User: The target is a Fic family protein from Thomasclavelia ramosa.

Target sequence: MISGVDLKSAQPWEVDSKIEELLKQWEDSGKTFEDIIKFHAQFENIHPYQDGNGRIGRFIMLKQCVENDLDLILIDDQYSREYKKALYIAQSKKDYTMISDVFKKCQSLLDQKLEFLNETIEYINQNRIEMNKQSM

Starting nanobody: QVKLQESGGGLVQPGESLTLSCAVSVRYFRLFALGWYRQAPGKQREMVAHISVDGRTLYLDSVKGRFTVSRDNTKNTVKLQMNSLKPEDTAIYYCNAEFIMGLYRADYWGQGTQVTVSS

Computed backbone of the complex, before any changes:
Amino acid sequence: MISGVDLKSAQPWEVDSKIEELLKQWEDSGKTFEDIIKFHAQFENIHPYQDGNGRIGRFIMLKQCVENDLDLILIDDQYSREYKKALYIAQSKKDYTMISDVFKKCQSLLDQKLEFLNETIEYINQNRIEMNKQSM
Amino acid sequence: QVKLQESGGGLVQPGESLTLSCAVSVRYFRLFALGWYRQAPGKQREMVAHISVDGRTLYLDSVKGRFTVSRDNTKNTVKLQMNSLKPEDTAIYYCNAEFIMGLYRADYWGQGTQVTVSS
């Protein structure tokens, strides 16, 4: 009996299958705050895009919040270490208490962060618009 | 659930004006860039007007000077004022809302509203 590789870089073929299963679970879920947390922990554990910083998974979480009328979950730098610890606990023990608390704290800071966020969005939008007009 | 609902389309004579409006059901409307696209029969959908988060606008060259896009962040609406309409402006007009963070984006579309300029 081989002891677990619970930990898991999934193999490339496993990644597609695990992501498909996760997406189906999401579509069938109530799409609540708790469902978003569970999705995020599983998505980051699968690591399907190998982006190192989990930026894709965090963007998906923002998209889920927008689509389900929830306050945005933006991971503030001051909670970065707590988030990583909470994520590990969620993944290893299926205990979502700590990550829920971290996300609620991040949500409470949302108004303070929106000015910085608007500036970043505007820069990216301007560059995207200019590239679209230059369609070559 | 992000819902976009267009209104204000219809049948008009050349030279007349129409105002299109789009109500966008989102919590943080001010984080969205907004646009109007159109698609005529047999053609690809094209951007007609775009208004960024900070209110900067961009127009298709053929409508510049005739069309004006605006947004109201208190009513969660984007409008397209279309003046001096021409038969070539006949199309289905779609409202679009874009949510962009970093290098990633999501966008959402309305069902469209028909604008017909009789010849």
């Amino acid at each position: 009996m081989i002891s677990g590789v619970d930990l898991k870089s999934a193999q490339p073929w496993e990644v597609d299958s695990k992501i498909e299963e996760l997406l189906k679970q999401w579509e069938d879920s109530g799409k609540t705050f708790e469902d978003i947390i569970k999705f995020h922990a599983q998505f980051e554990n699968i690591h399907p895009y190998q982006d190192g910083n989990g930026r894709i998974g965090r963007f998906i979480m923002l998209k889920q919040c927008v689509e389900n009328d929830l306050d945005l979950i933006l991971i503030d730098d001051q909670y970065s270490r707590e988030y990583k610890k909470a994520l590990y606990i969620a993944q290893s023990k299926k205990d979502y208490t700590m990550i829920s608390d971290v996300f609620k704290k991040c949500q409470s800071l949302l108004d303070q962060k929106l000015e910085f966020l608007n500036e970043t969005i505007e820069y990216i939008n301007q560059n995207r618009i200019e590239m679209n007009k230059q369609s070559m | 659930q992000v819902k976009l609902q267009e209104s204000g389309g219809g049948l008009v004579q050349p030279g007349e004006s129409l105002t299109l409006s789009c109500a966008v059901s989102v919590r943080y409307f001010r984080l969205f860039a907004l646009g109007w696209y159109r698609q005529a029969p047999g053609k690809q959908r094209e951007m007609v007007a775009h208004i960024s988060v900070d209110g900067r606008t961009l127009y298709l060259d053929s409508v510049k000077g005739r069309f004006t896009v605006s947004r109201d962040n208190t009513k969660n609406t984007v409008k397209l004022q279309m003046n001096s309409l021409k038969p070539e402006d006949t199309a289905i007009y779609y409202c679009n809302a874009e949510f962009i963070m970093g290098l990633y984006r999501a966008d959402y579309w309305g069902q469209g509203t028909q604008v017909t300029v009789s010849s």

All structures and effects discussed here rest on computed predictions of the interface, not on measurements.

With residues numbered sequentially along each chain, what does the binder mutation F32E do?

Advisor: F32E is predicted to diminish binding sharply. In CDR1, F32 only grazes the target's V66, yet the glutamate variant cannot be placed reliably. A charge may be unwelcome beside that nonpolar residue, or the ring may support the binder's own loop.

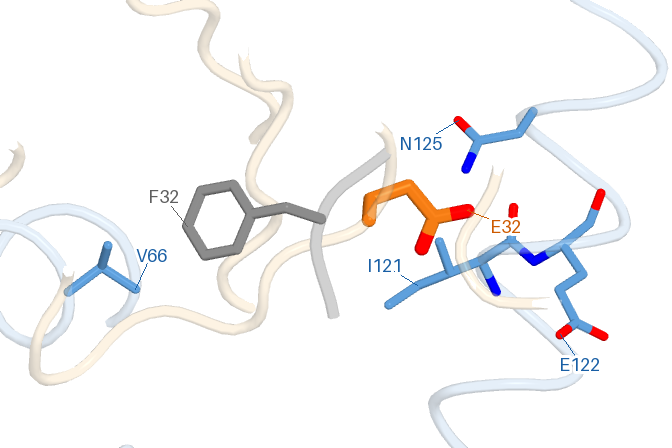
F32E is overlaid on the starting pose, with the old side chain gray, the new one orange and target residues V66, I121, E122 and N125 blue. Dashes in these pictures mark polar contacts in a single prediction; the discussion ignores those that don't recur across predictions.

User: What about R27V+I100K+Y104F?

Advisor: This set is also predicted to diminish binding greatly, and it leaves no dependable pose. It removes the salt bridges from CDR1's R27 to target D69 and D71. In CDR3, it puts a charge where I100 meets target I124 and takes the hydroxyl from Y104, which rests against target R55, I56 and F59. Any of these could be responsible.

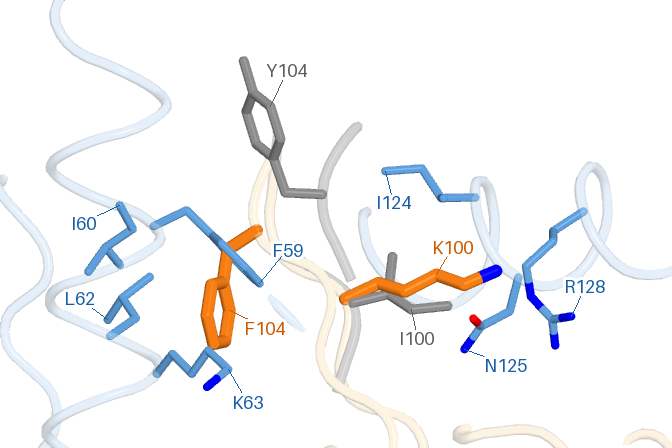
Y104F and I100K are overlaid on the starting pose near target F59, K63 and I124.

User: And L31S+V53T+R105K?

Advisor: Predicted binding is much diminished. The binder's L31 and V53 lie against target L114 and I121 respectively, and its R105 lies against target R128. Serine and threonine may be too polar for those hydrophobic partners, but the variant's position is too uncertain to tell.

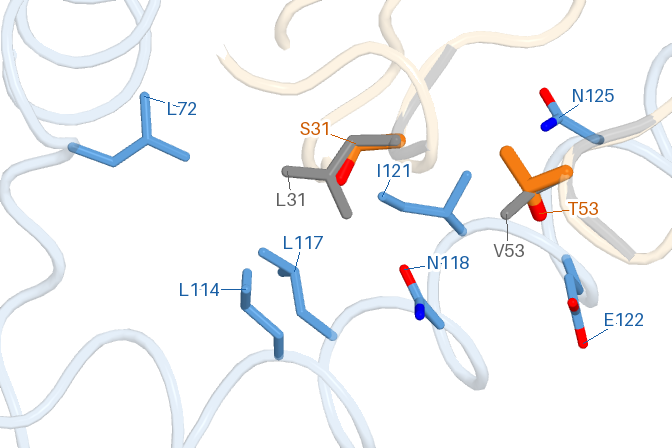
V53T and L31S are overlaid on the starting pose near target L114, L117 and I121.

User: How does V53N fare?

Advisor: V53N is predicted to boost binding. This CDR2 residue trades packing on target I121 for a hydrogen bond to target N118. The pose shifts, bringing binder F99 against target K63 and binder M101 against target R58, while the binder's H50 and D54 lose packing. Either the new bond or the repositioning could supply the gain. This variant becomes the parent, the running best on which further mutations are made and judged.

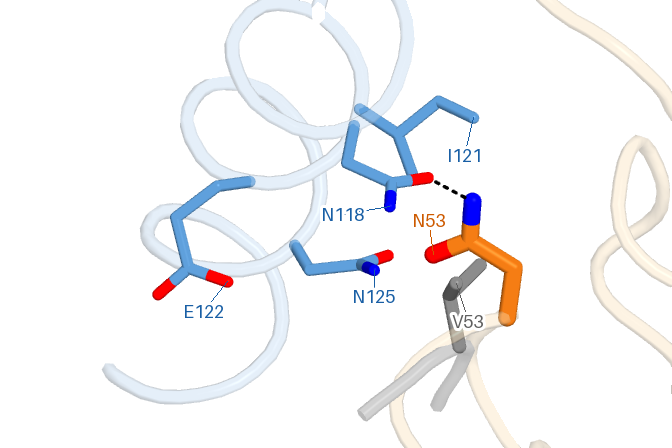
V53N is shown with target N118, I121, E122 and N125.

User: What happens with E98A+I100L+Y104G?

Advisor: These CDR3 mutations are predicted to diminish binding. E98A removes a salt bridge to target R128, and I100L moves that residue's contact from target I124 to N125. Y104G gives up the ring covering target R55, I56 and F59, and the pose shifts. The lost charge pair and aromatic packing are both plausible causes.

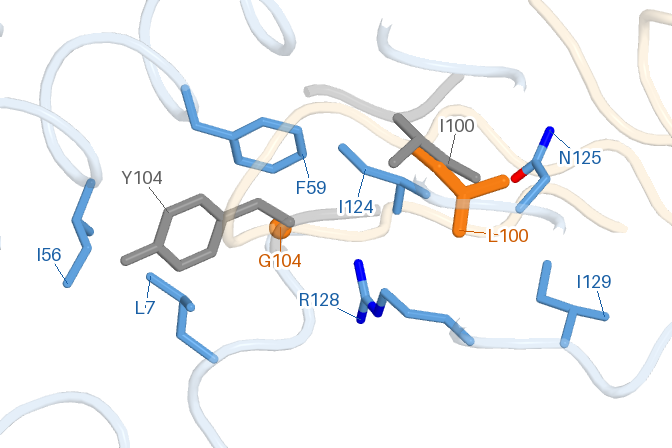
Y104G and I100L are shown with target I56, F59, I124 and N125.

User: What does L58N+Y104D+A106T do?

Advisor: It is predicted to diminish binding severely, with no trustworthy pose. In the parent, L58 touches target R128, while Y104 and A106 both touch target F59. Putting aspartate beside that hydrophobic ring may be costly, though this trial does not isolate it.

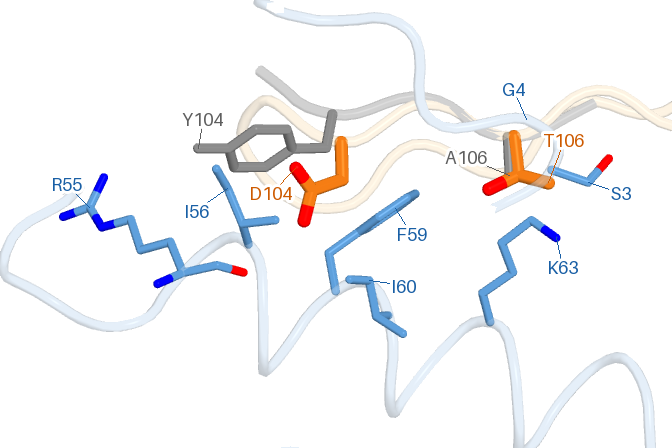
Y104D and A106T are overlaid on the parent's pose near target R55, I56, F59 and K63.

User: And S52P+L58N+Y104G?

Advisor: The combination is predicted to diminish binding. In CDR2, position 52 loses a faint touch on target N125, and position 58 lets go of target R128. Binder G104 scarcely reaches target F59. In the shifted pose, binder L103 moves onto target R55 and I56, perhaps partly standing in for the tyrosine.

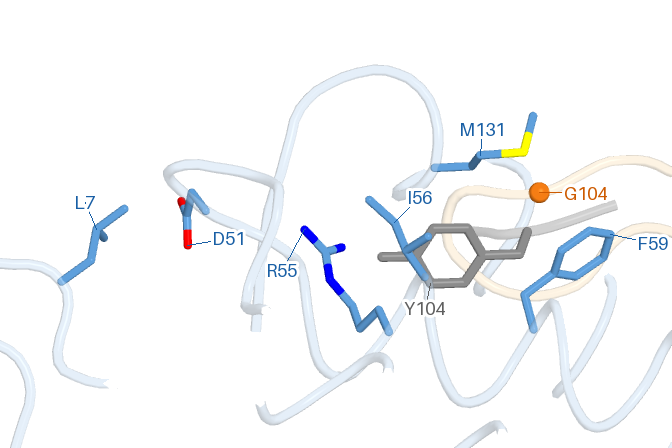
Y104G is shown with target R55, I56 and F59.

User: What is the effect of D54K?

Advisor: D54K is predicted to boost binding. The CDR2 aspartate sits near target E122, another negative charge. Lysine instead forms salt bridges with target E115 and E119 and lies along N118, E119 and E122, so matching this acidic helix probably explains the gain. The pose also adjusts, adding packing from binder L31 to target L117 and N118 while trimming some CDR3 contacts. The parent is now V53N+D54K.

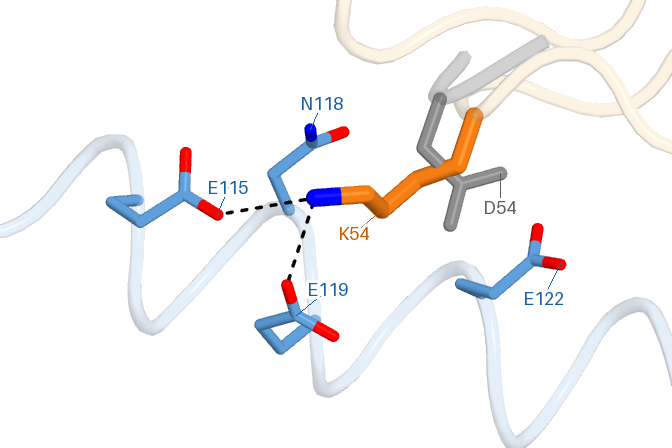
D54K is shown with target E115, N118, E119 and E122.

User: How about F32Y+L58D+Y104F?

Advisor: Binding is predicted to diminish steeply, and no clear pose emerges. F32Y adds a hydroxyl to a ring touching target V66, while Y104F removes one from the ring on target R55, I56 and F59. L58D puts a charge where leucine packs against target I129 and K133. The aromatic swaps look mild, but their effects cannot be separated from that of L58D.

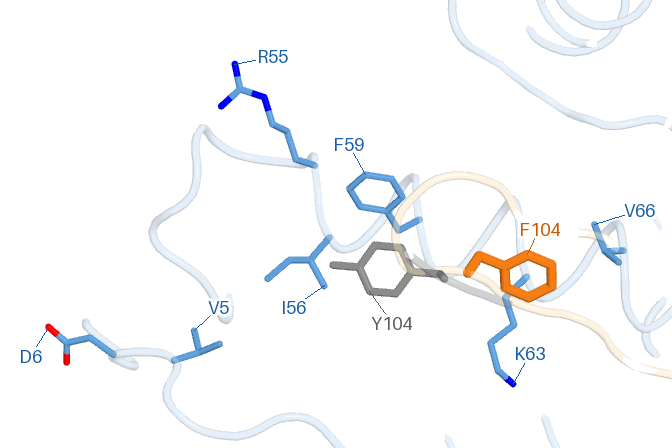
Y104F is shown with target R55, I56, F59 and K63.

User: What comes of L103P+Y104G+R105E?

Advisor: This trial is predicted to diminish binding greatly. In the parent, L103 has no lasting target contact, Y104 covers the patch around target F59, and R105 sits near target R128. Adjacent proline and glycine could reshape CDR3, but there is no reliable pose to confirm that.

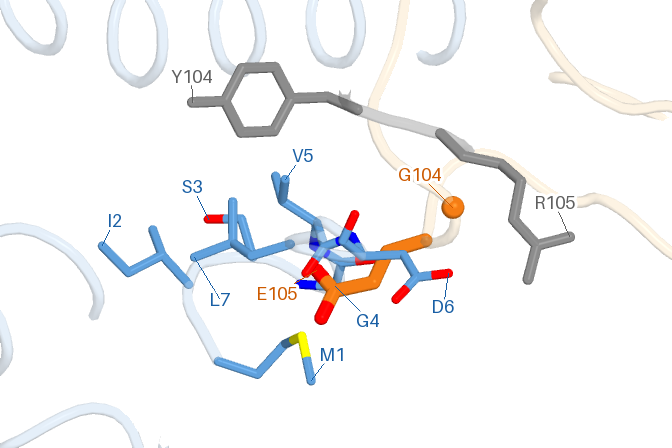
Y104G and R105E are overlaid on the parent's pose with target residues M1 through L7.

User: And R105E alone?

Advisor: Even alone, it is predicted to diminish binding sharply. Glutamate turns a like-charge pairing with target R128 into a salt bridge, which looks attractive locally. However, binder F99 loses target F59, and binder Y104 loses target R55. Arginine may help hold CDR3 in a shape whose packing matters more than the charge pair.

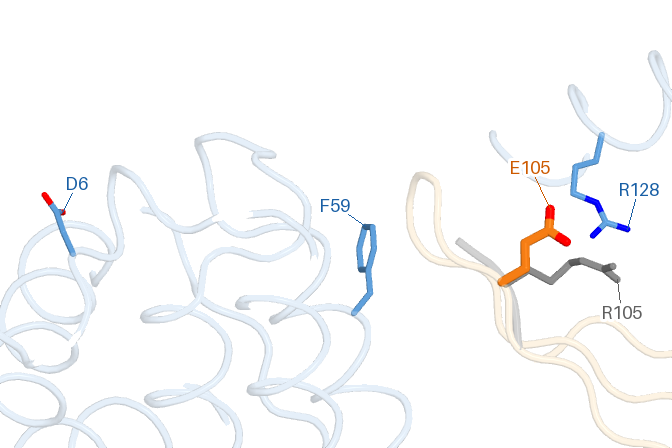
R105E is shown with target D6, F59 and R128.

User: What does N53L do?

Advisor: N53L leaves predicted binding essentially unchanged, so the parent keeps N53. In this parent, asparagine hydrogen-bonds to target N118 and N125. Leucine instead packs against target N118 and I121, and its backbone bonds to target E122. Binder R30 and K54 also gain hydrogen bonds to target N118, so the new contacts seem to offset the lost ones.

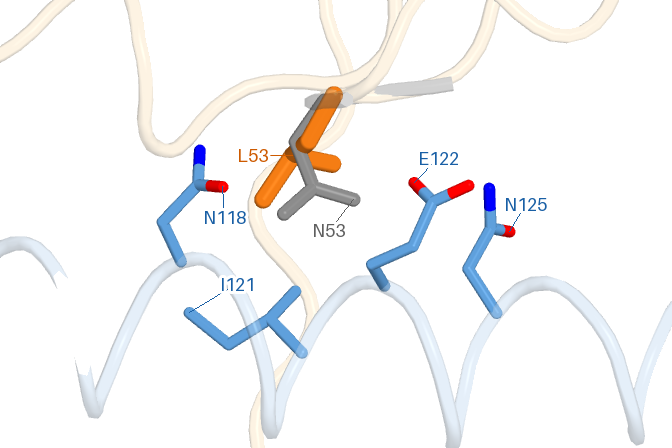
N53L is shown with target N118, I121, E122 and N125.

User: How does R105H fare?

Advisor: R105H is predicted to diminish binding by a wide margin. Histidine leaves the like-charge pairing with target R128 but finds no stable partner. Binder F99 and M101 both come off target F59, and binder Y104 exchanges target R55 for K63. As with glutamate, this suggests that arginine supports the neighboring CDR3 packing.

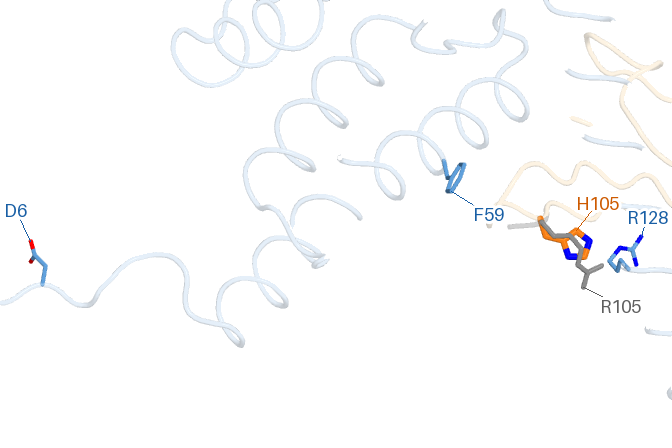
R105H is shown with target D6, F59 and R128.

User: What about Y28F+L31P+S52T?

Advisor: Together they are predicted to diminish binding heavily, leaving the pose unresolved. Y28F deletes the hydroxyl that bonds to target D71. L31P replaces a leucine nestled against target L117, N118 and I121, and may distort CDR1. S52T adds a methyl beside a hydrogen bond to target E122. Their individual costs are unknown.

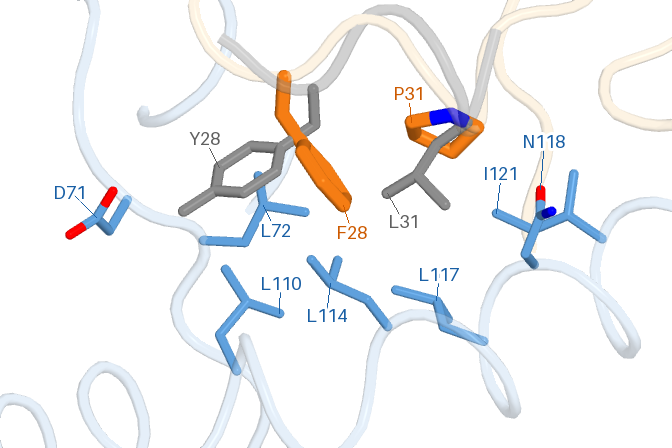
Y28F and L31P are overlaid on the parent's pose near target D71, L114, L117 and I121.

User: And F32Q+K54H+Y104W?

Advisor: Predicted binding is strongly diminished, and the variant has no convincing placement. F32Q puts a polar group by target V66, and K54H removes the lysine that pairs with target E115 and E119. Y104W asks the patch around target F59 to accept a bulkier ring. Each could contribute.

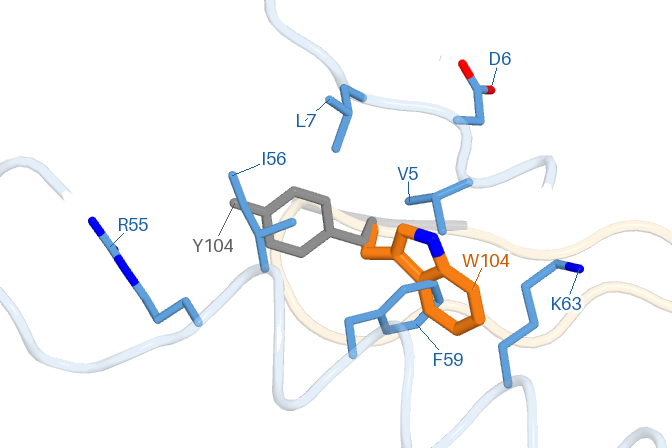
Y104W is overlaid on the parent's pose near target R55, I56, F59 and K63.

User: What happens with N53V+R56S+I100T?

Advisor: This set is predicted to boost binding, and it becomes the parent. Binder V53 gives up asparagine's side-chain hydrogen bonds but packs against target N118, I121 and E122, with a backbone bond to N125. In the same loop, R56S replaces a salt bridge to target E122 with hydrogen bonds to E122 and Q126. I100T preserves the contact with target I124. The compact serine may let CDR2 settle better along the helix, but no single mutation can take the credit.

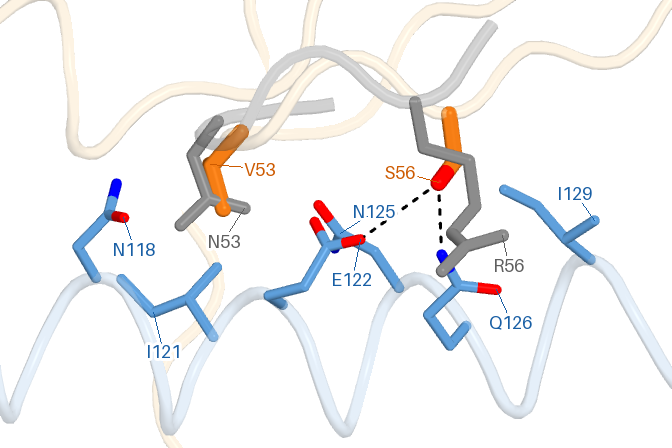
N53V and R56S are shown with target N118, I121, E122, N125 and Q126.

User: What does L58V+Y104I+A106R do?

Advisor: It is predicted to diminish binding drastically, with no credible pose. L58V shortens a side chain touching target N132, and Y104I removes the ring on target R55, I56 and F59. A106R puts a long, positive side chain where alanine fits against target K63, so crowding or repulsion may add to the lost packing.

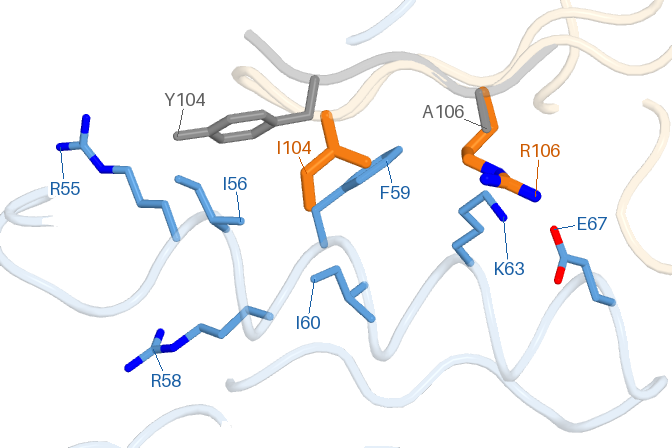
Y104I and A106R are overlaid on the parent's pose near target R55, F59, K63 and E67.

User: Which design ranks highest overall?

Advisor: The best carries D54K+R56S+I100T, with position 53 back at its starting valine. These mutations are predicted to boost binding greatly over the start, and the interface is modelled with confidence.

Final sequence: QVKLQESGGGLVQPGESLTLSCAVSVRYFRLFALGWYRQAPGKQREMVAHISVKGSTLYLDSVKGRFTVSRDNTKNTVKLQMNSLKPEDTAIYYCNAEFTMGLYRADYWGQGTQVTVSS

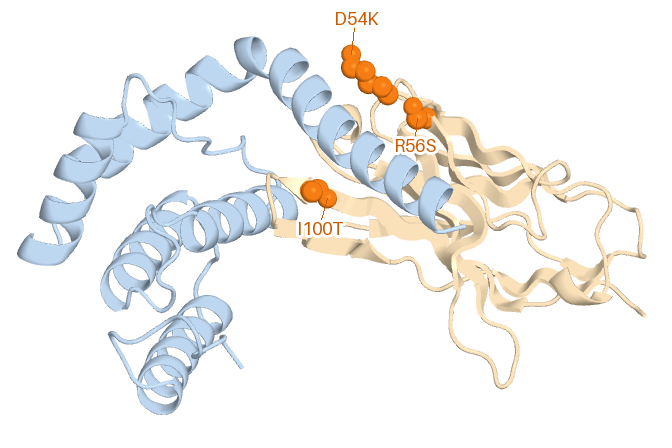
The whole final complex shows the target in pale blue and the binder in pale orange, with side chains that differ from the start as orange spheres.

User: What does this target want from a binder?

Advisor: The predictions favor a CDR2 that complements the target's acidic helix from E115 to E122. The clearest evidence is for lysine over aspartate at binder position 54. Position 53 accommodates asparagine, leucine or valine, depending on context, and serines at 52 and 56 supply hydrogen bonds to target E122.

In CDR1, the favored design pairs R27 with target D69 and D71 and bonds Y28 to target D71. Its hydrophobic L31 and F32 cover target L114, L117, I121 and V66. In CDR3, it sets the large F99, M101 and Y104 around target F59, the small A106 against target K63, and the acidic E98 opposite target R128. Support for these residues comes from contacts and combined mutations, apart from the single change at F32.

The predictions argue against glutamate at binder position 32 and against replacing R105 just to relieve an apparent charge clash. Every variant that alters Y104 also ranks lower, although always with other mutations present. Overall, they favor tuning charge and hydrogen bonds in CDR2 while preserving the packing of CDR1 and CDR3.